The target is a bacterial signal transduction histidine kinase dimerisation/phosphoacceptor domain-containing protein.

Target sequence: MEVPAMPEDSPETLAHKLARWREARNLILSRFNHDVRAPLTAIVGFAELLGDEELTPEQRVYVQRILEATDKIVAILDEVQKVLHEVEQD

Starting nanobody, numbered sequentially: QVQLQESGGGLVQAGGSLRLSCAASGSISRLLYVGWYRQAPGKQRELVAHSIGDRYIYYADSVKGRFTISRDNAKNTVYLQMNSLKPEDTAVYYCNALVLGRGRGVEDYWGQGTQVTVSS

Predicted complex (target, then binder):
């Protein structure tokens, strides 16, 4: 039984591997952008809608704390997105 | 049911400008998330800009400083102002929204897309 010869170290083989890596990275970016941002959107959206209501002072503090927590989540997501795009460029 | 309809695409010279619009119609209480995506031939769809609620606006690095997302909640319409256009911006542009309907469900909708072609 013969083992198929693999082309090694050719520019064409490296280009093919890079293309496959880029496809996998793009799938990860697509899932990150869609699957994480949708539930975050619901949290932010309903917190903003609650903030438009007449709230007790305590309830207004709760809404503020929820939005402050989403600020931290958004900052983390922005940093992850930046790292993934830097990998894409290289 | 909600429908998103894009308009404003077309052919433009490099350095030019276009304004895309996305009109949402149907039983809508609020647009919670609005976003613009684009897809060039042979490539995956990518996020260009979005607004999460009224609080968070994001731009992809490739378009920062050139593109501006905005919306008019009273008209349920989303805009993308595109300035200093480059051939690399050539793509089909899609509007996306997460919509709070009258029944208080949150649903994800996509437009059909509008072609933007930037000639060098």

All structures and outcomes here come from computed predictions, not from measurements.

## Mutant 1: R55G and D108N

Problem: Does the R55G/D108N mutant gain or lose predicted affinity against the starting design?

Solution: It loses predicted affinity. In CDR2, binder Arg55 makes a salt bridge to target Asp71, lies against Leu67 and forms a backbone hydrogen bond with Glu48. Binder Asp108 has no consistent contact. Losing the arginine is the likelier cause, but the mutant cannot be placed reliably and neither edit is isolated.

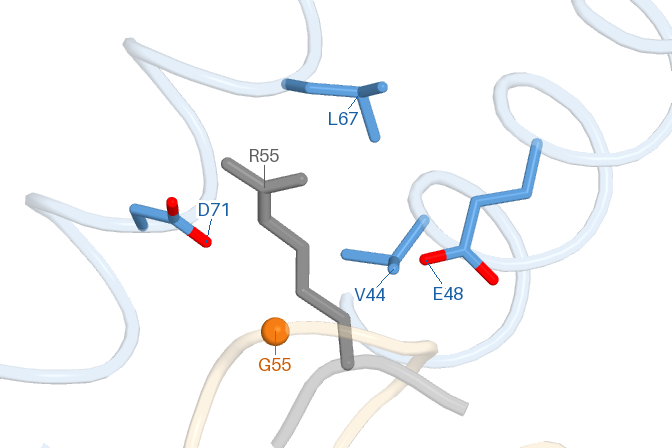
R55G near target Glu48, Leu67 and Asp71, with the old side chain gray, the new one orange and target residues blue. Here and below, any dashes link polar atoms that lie close in one sampled model; only those that persist from model to model count as bonds in the text.

## Mutant 2: D54K

Problem: Is D54K predicted to be affinity-enhancing, affinity-reducing or neutral?

Solution: Strongly affinity-enhancing in the model, and it becomes the current lead. Both residues make a backbone hydrogen bond to target Glu48, but aspartate also puts a negative charge beside that glutamate. Lysine probably helps by removing the repulsion.

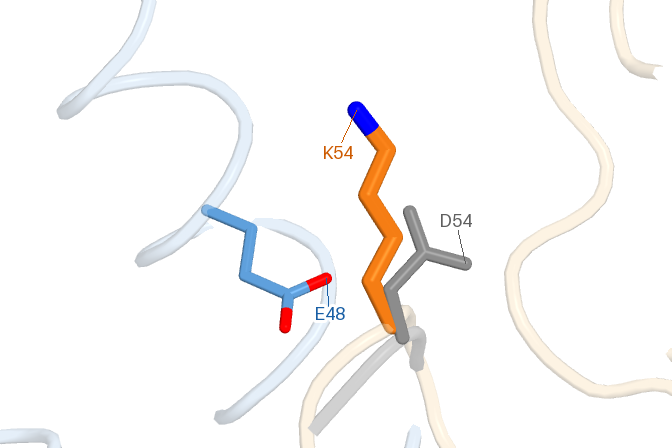
D54K beside target Glu48.

## Mutant 3: I52S and Y58N

Problem: Compared with the current lead, does I52S/Y58N improve predicted binding?

Solution: No, predicted binding declines sharply. In CDR2, Ile52 rests on target Leu40, Thr41 and Val44, while binder Tyr58 hydrogen-bonds to target Gln81. Smaller polar residues may fill neither role, though the mutant yields no dependable structure to check.

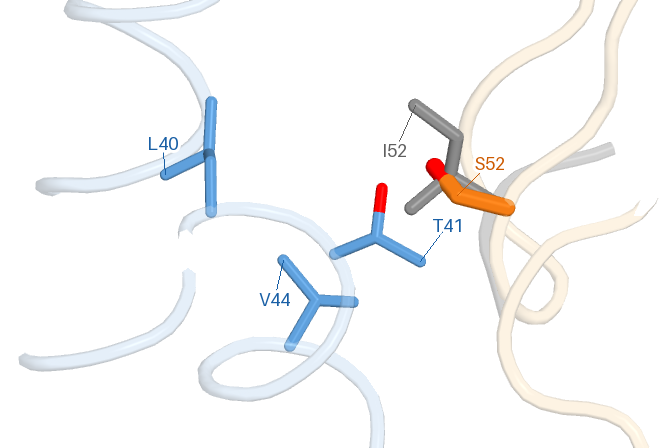
I52S near target Leu40, Thr41 and Val44.

## Mutant 4: R55V and Y56F

Problem: Does R55V/Y56F gain or lose modelled affinity?

Solution: It loses a great deal in the model. Binder Tyr56, in CDR2, nestles against target Val44, Thr70, Asp71 and Val74, with hydrogen bonds to Thr70, Asp71 and the Leu67 backbone. Phenylalanine lacks its hydroxyl, and valine cannot make binder Arg55's salt bridge. Either loss could matter, and the mutant's placement is uncertain.

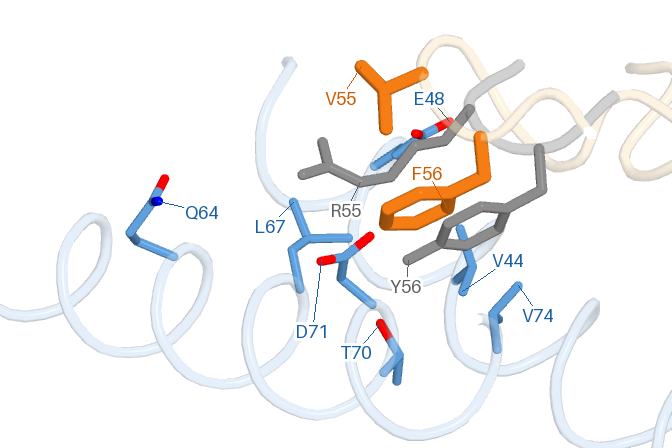
R55V and Y56F near target Glu48, Leu67, Thr70 and Asp71.

## Mutant 5: Y33W and V106L

Problem: How would you classify the predicted effect of Y33W/V106L on affinity?

Solution: It is predicted to be strongly affinity-reducing. In CDR1, Tyr33 touches target Arg37 and Thr41, whereas tryptophan keeps only Thr41. In CDR3, Val106 meets target Phe46, whereas leucine merely grazes Ala42. Binder contacts with target Gln81 and Ala38 also disappear, suggesting that one or both larger residues disturb the fit.

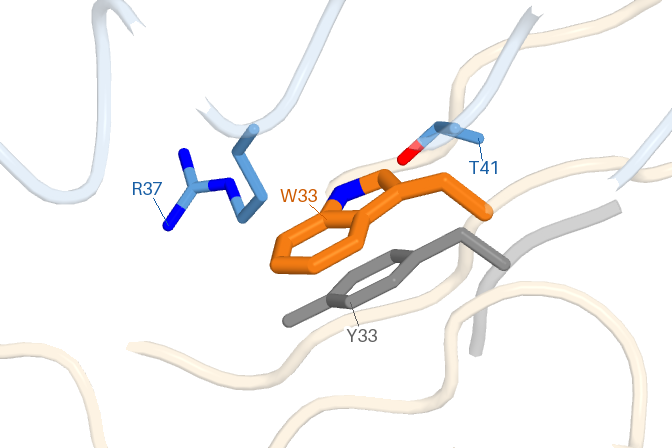
Y33W beside target Arg37 and Thr41.

## Mutant 6: Y56F

Problem: Does Y56F alone improve computed binding over the current lead?

Solution: No, computed binding falls steeply. Phenylalanine loses every hydrogen bond of binder Tyr56 and keeps only the contact with target Val74. Since just the hydroxyl is removed, that group appears to hold the ring in place.

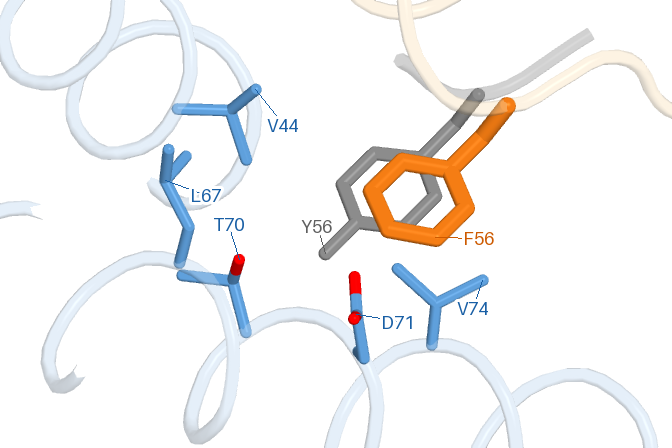
Y56F near target Leu67, Thr70, Asp71 and Val74.

## Mutant 7: L32F and L98Q

Problem: Should we expect L32F/L98Q to gain or lose affinity?

Solution: It gains predicted affinity, and both edits join D54K in the current lead. In CDR1, Leu32 reaches only target Gly45, while phenylalanine also covers Ala42, Phe46 and Leu49. Glycine leaves room on a helix surface, which plausibly suits a flat ring. In CDR3, Gln98 retains contact with target Ala38 and Thr41 and adds a hydrogen bond to the Ala38 backbone. Binder Tyr58 loses its bond to target Gln81. The credit belongs to the pair.

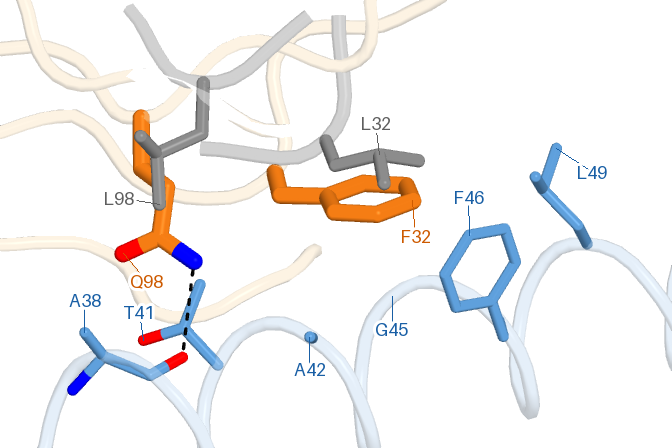
L32F and L98Q along target Ala38, Thr41, Ala42, Gly45, Phe46 and Leu49.

## Mutant 8: Y58L

Problem: Is Y58L enhancing, reducing or neutral for predicted affinity?

Solution: It reduces predicted affinity. Binder Tyr58 now only brushes target Asp78 and Gln81, and leucine brushes Asp78 alone. These faint contacts explain little. The cost may be indirect, since binder Tyr56 stops packing against target Thr70.

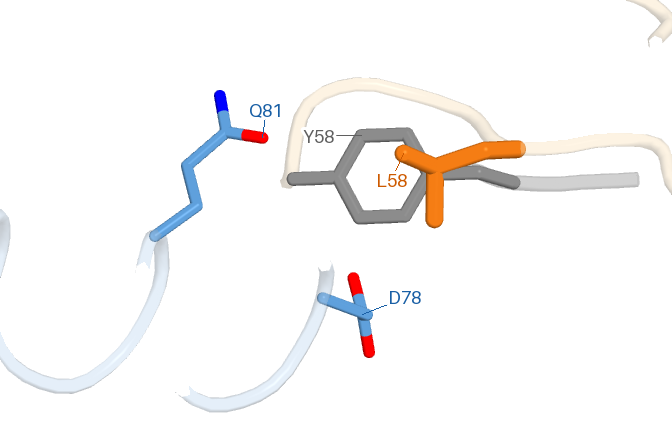
Y58L near target Asp78 and Gln81.

## Mutant 9: G53F and Y56M

Problem: Is G53F/Y56M predicted to bind better than the current lead?

Solution: No, it is predicted to bind far worse. Binder Gly53 lies close to target Val44 and Glu48, where a ring may crowd CDR2, and methionine cannot reproduce binder Tyr56's hydrogen bonds. No trustworthy pose emerges to distinguish these explanations.

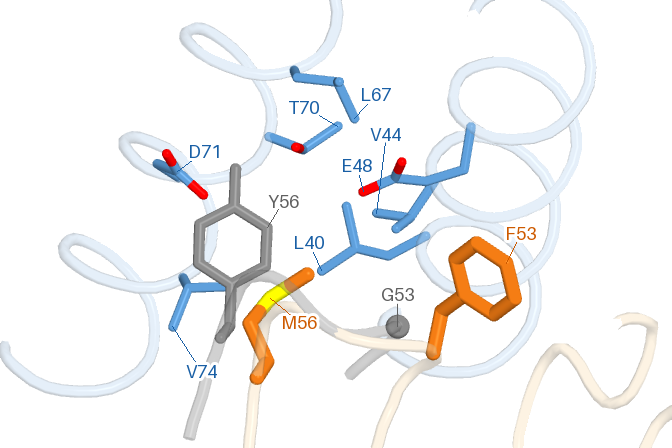
G53F and Y56M near target Val44, Glu48, Thr70 and Asp71.

## Mutant 10: F32Y

Problem: Does F32Y gain or lose computed affinity?

Solution: Computed affinity drops heavily. The ring leaves target Ala42, Phe46 and Leu49 for Val44 and Glu48, hydrogen-bonding to the latter. Although contacts appear elsewhere, binder Gln98 lets go of target Ala38 and Thr41. The hydroxyl seems to draw the ring off its hydrophobic patch.

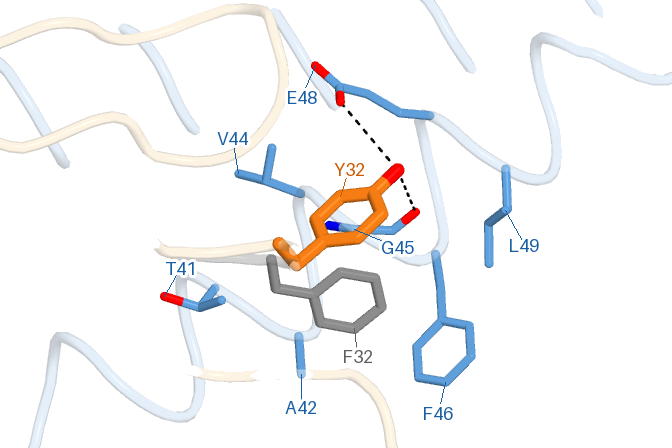
F32Y near target Gly45, Phe46, Glu48 and Leu49.

## Mutant 11: F32T and Q98G

Problem: In the model, is F32T/Q98G affinity-enhancing, affinity-reducing or neutral?

Solution: Affinity-reducing, as modelled. Threonine trades the ring's broad patch for target Thr41, and glycine holds no lasting contact. The binder shifts, moving its Val106 off target Phe46. Together, the smaller residues probably leave too little to seat the loops.

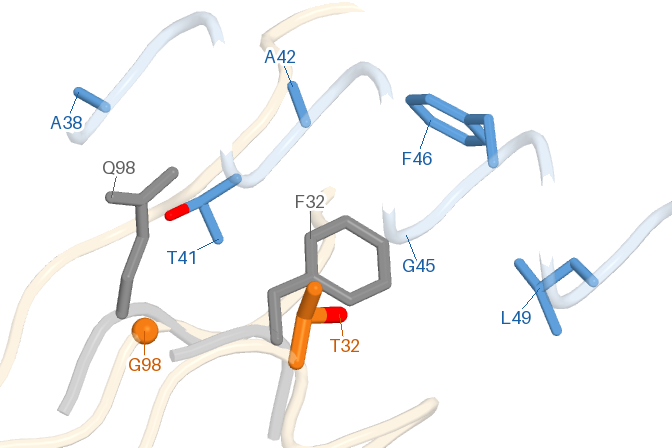
F32T and Q98G near target Ala38, Thr41, Phe46 and Leu49.

## Mutant 12: Y56Q

Problem: Can you tell whether Y56Q improves predicted binding over the current lead?

Solution: Predicted binding declines. Glutamine keeps a hydrogen bond to target Asp71 and touches Val74, but loses Val44, Leu67 and Thr70. Binder Arg55 also loses its backbone bond to target Glu48. A flexible amide apparently does only part of tyrosine's job.

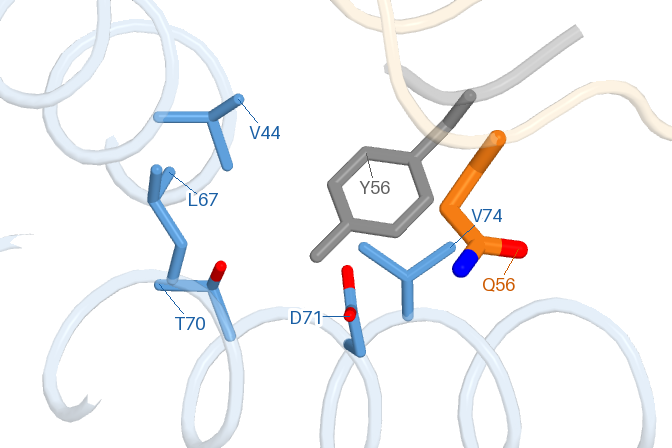
Y56Q near target Val44, Thr70, Asp71 and Val74.

## Mutant 13: K54L and Y56D

Problem: Does K54L/Y56D gain or lose predicted affinity?

Solution: The predicted loss is large. Binder Leu54 keeps the backbone bond to target Glu48 and leans against it. Binder Asp56 loses tyrosine's hydrogen bonds and brings a negative charge near target Asp71. That looks the more damaging change, though neither edit is tested alone.

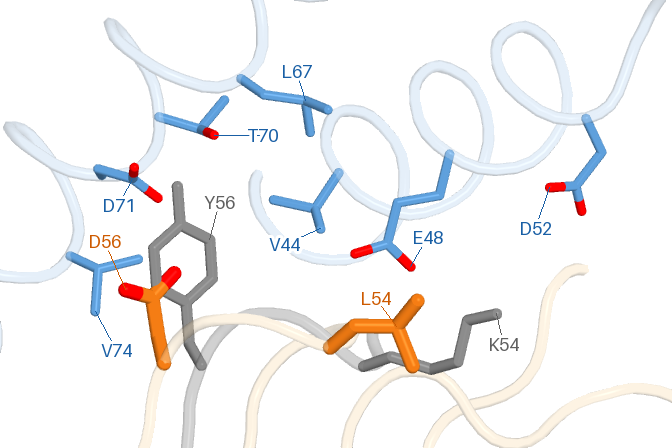
K54L and Y56D near target Glu48, Asp71 and Val74.

## Mutant 14: G53L and Q98D

Problem: Is G53L/Q98D expected to enhance affinity, reduce it or leave it unchanged?

Solution: It greatly reduces expected affinity. Binder Asp98 gains a salt bridge to target Arg37 but gives up Ala38 and Thr41. Binder Leu53 presses on target Val44, Gly45 and Glu48. Binder Lys54 and Arg55 lose their backbone bonds to that glutamate, although Arg55 now forms a salt bridge with it. The new contacts seem not to repay those displaced.

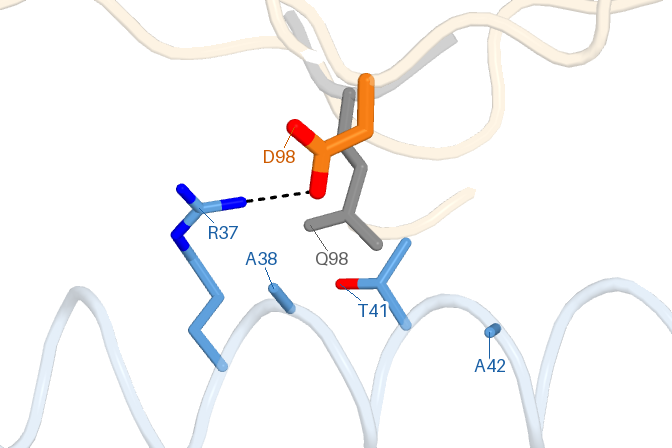
Q98D near target Arg37, Ala38 and Thr41.

## Mutant 15: K54D

Problem: Compared with the current lead, does K54D improve modelled binding?

Solution: No, modelled binding declines. The backbone bond to target Glu48 survives, but the two negative charges are neighbours again. This reversal supports repulsion as the explanation.

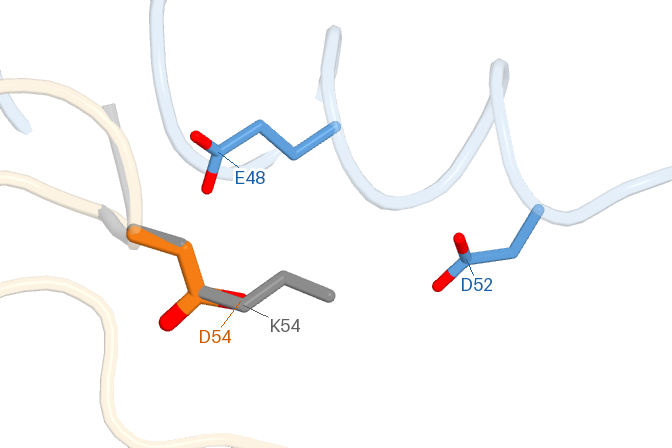
K54D near target Glu48 and Asp52.

## Mutant 16: D108E

Problem: Does D108E gain or lose computed affinity?

Solution: It gains computed affinity and joins the current lead. In CDR3, Asp108 has no regular partner, whereas glutamate touches and hydrogen-bonds to target His34. One extra methylene probably supplies the reach. Binder Tyr58 and the backbone of framework Leu47 also gain hydrogen bonds to target His85.

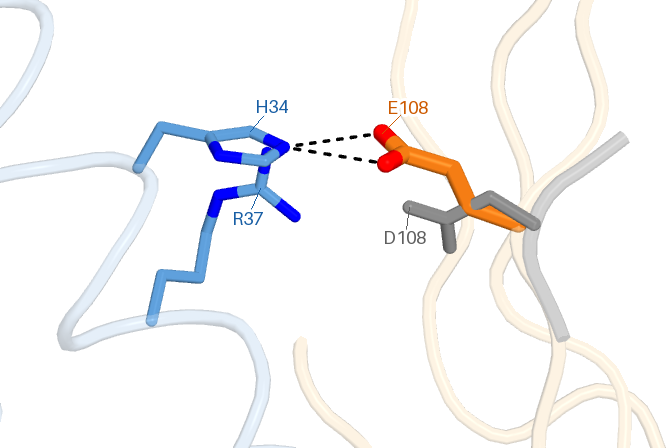
D108E near target His34 and Arg37.

## Mutant 17: Y33W

Problem: Is Y33W alone predicted to be affinity-enhancing, affinity-reducing or neutral?

Solution: Strongly affinity-reducing, by prediction. Like tyrosine, tryptophan touches target Arg37 and Thr41. Binder Leu47 loses its bond to target His85, while other contacts appear. These changes do not readily explain so large a drop.

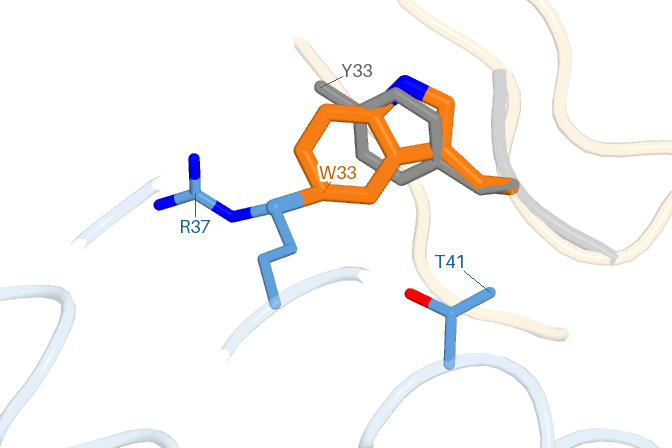
Y33W with target Arg37 and Thr41.

## What the target wants

The best design is mutant 16, carrying L32F, D54K, L98Q and D108E. It is predicted to bind far better than the start, with a confidently modelled interface.

Final sequence: QVQLQESGGGLVQAGGSLRLSCAASGSISRLFYVGWYRQAPGKQRELVAHSIGKRYIYYADSVKGRFTISRDNAKNTVYLQMNSLKPEDTAVYYCNAQVLGRGRGVEEYWGQGTQVTVSS

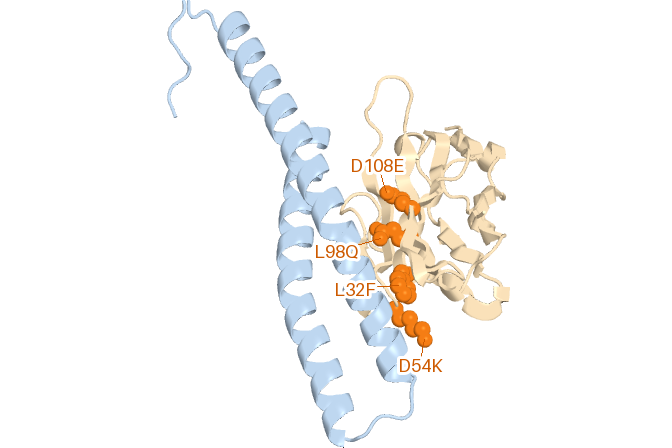
The final complex, with the target pale blue, the binder pale orange and side chains that differ from the start as orange spheres.

In CDR2, the predictions favor Tyr56, hydroxyl included, against target Thr70 and Asp71, and lysine over aspartate at binder position 54, beside target Glu48. Paired edits also suggest keeping binder Ile52 for packing, Gly53 for room and Arg55 for its salt bridge.

Along the target helix from His34 to Leu49, they favor a nonpolar ring at binder position 32, tyrosine at 33 and the longer acid, glutamate, at 108. Binder Gln98 adds hydrogen bonds, though it is never tested alone. Binder Leu100 and Val106 cover target Phe46, while binder Tyr58 and the framework meet target His85.

The predictions disfavor acids facing target Glu48 or Asp71 and, on the binder, a hydroxyl on the ring at 32, tryptophan at 33, leucine at 58 and every tested replacement of Tyr56.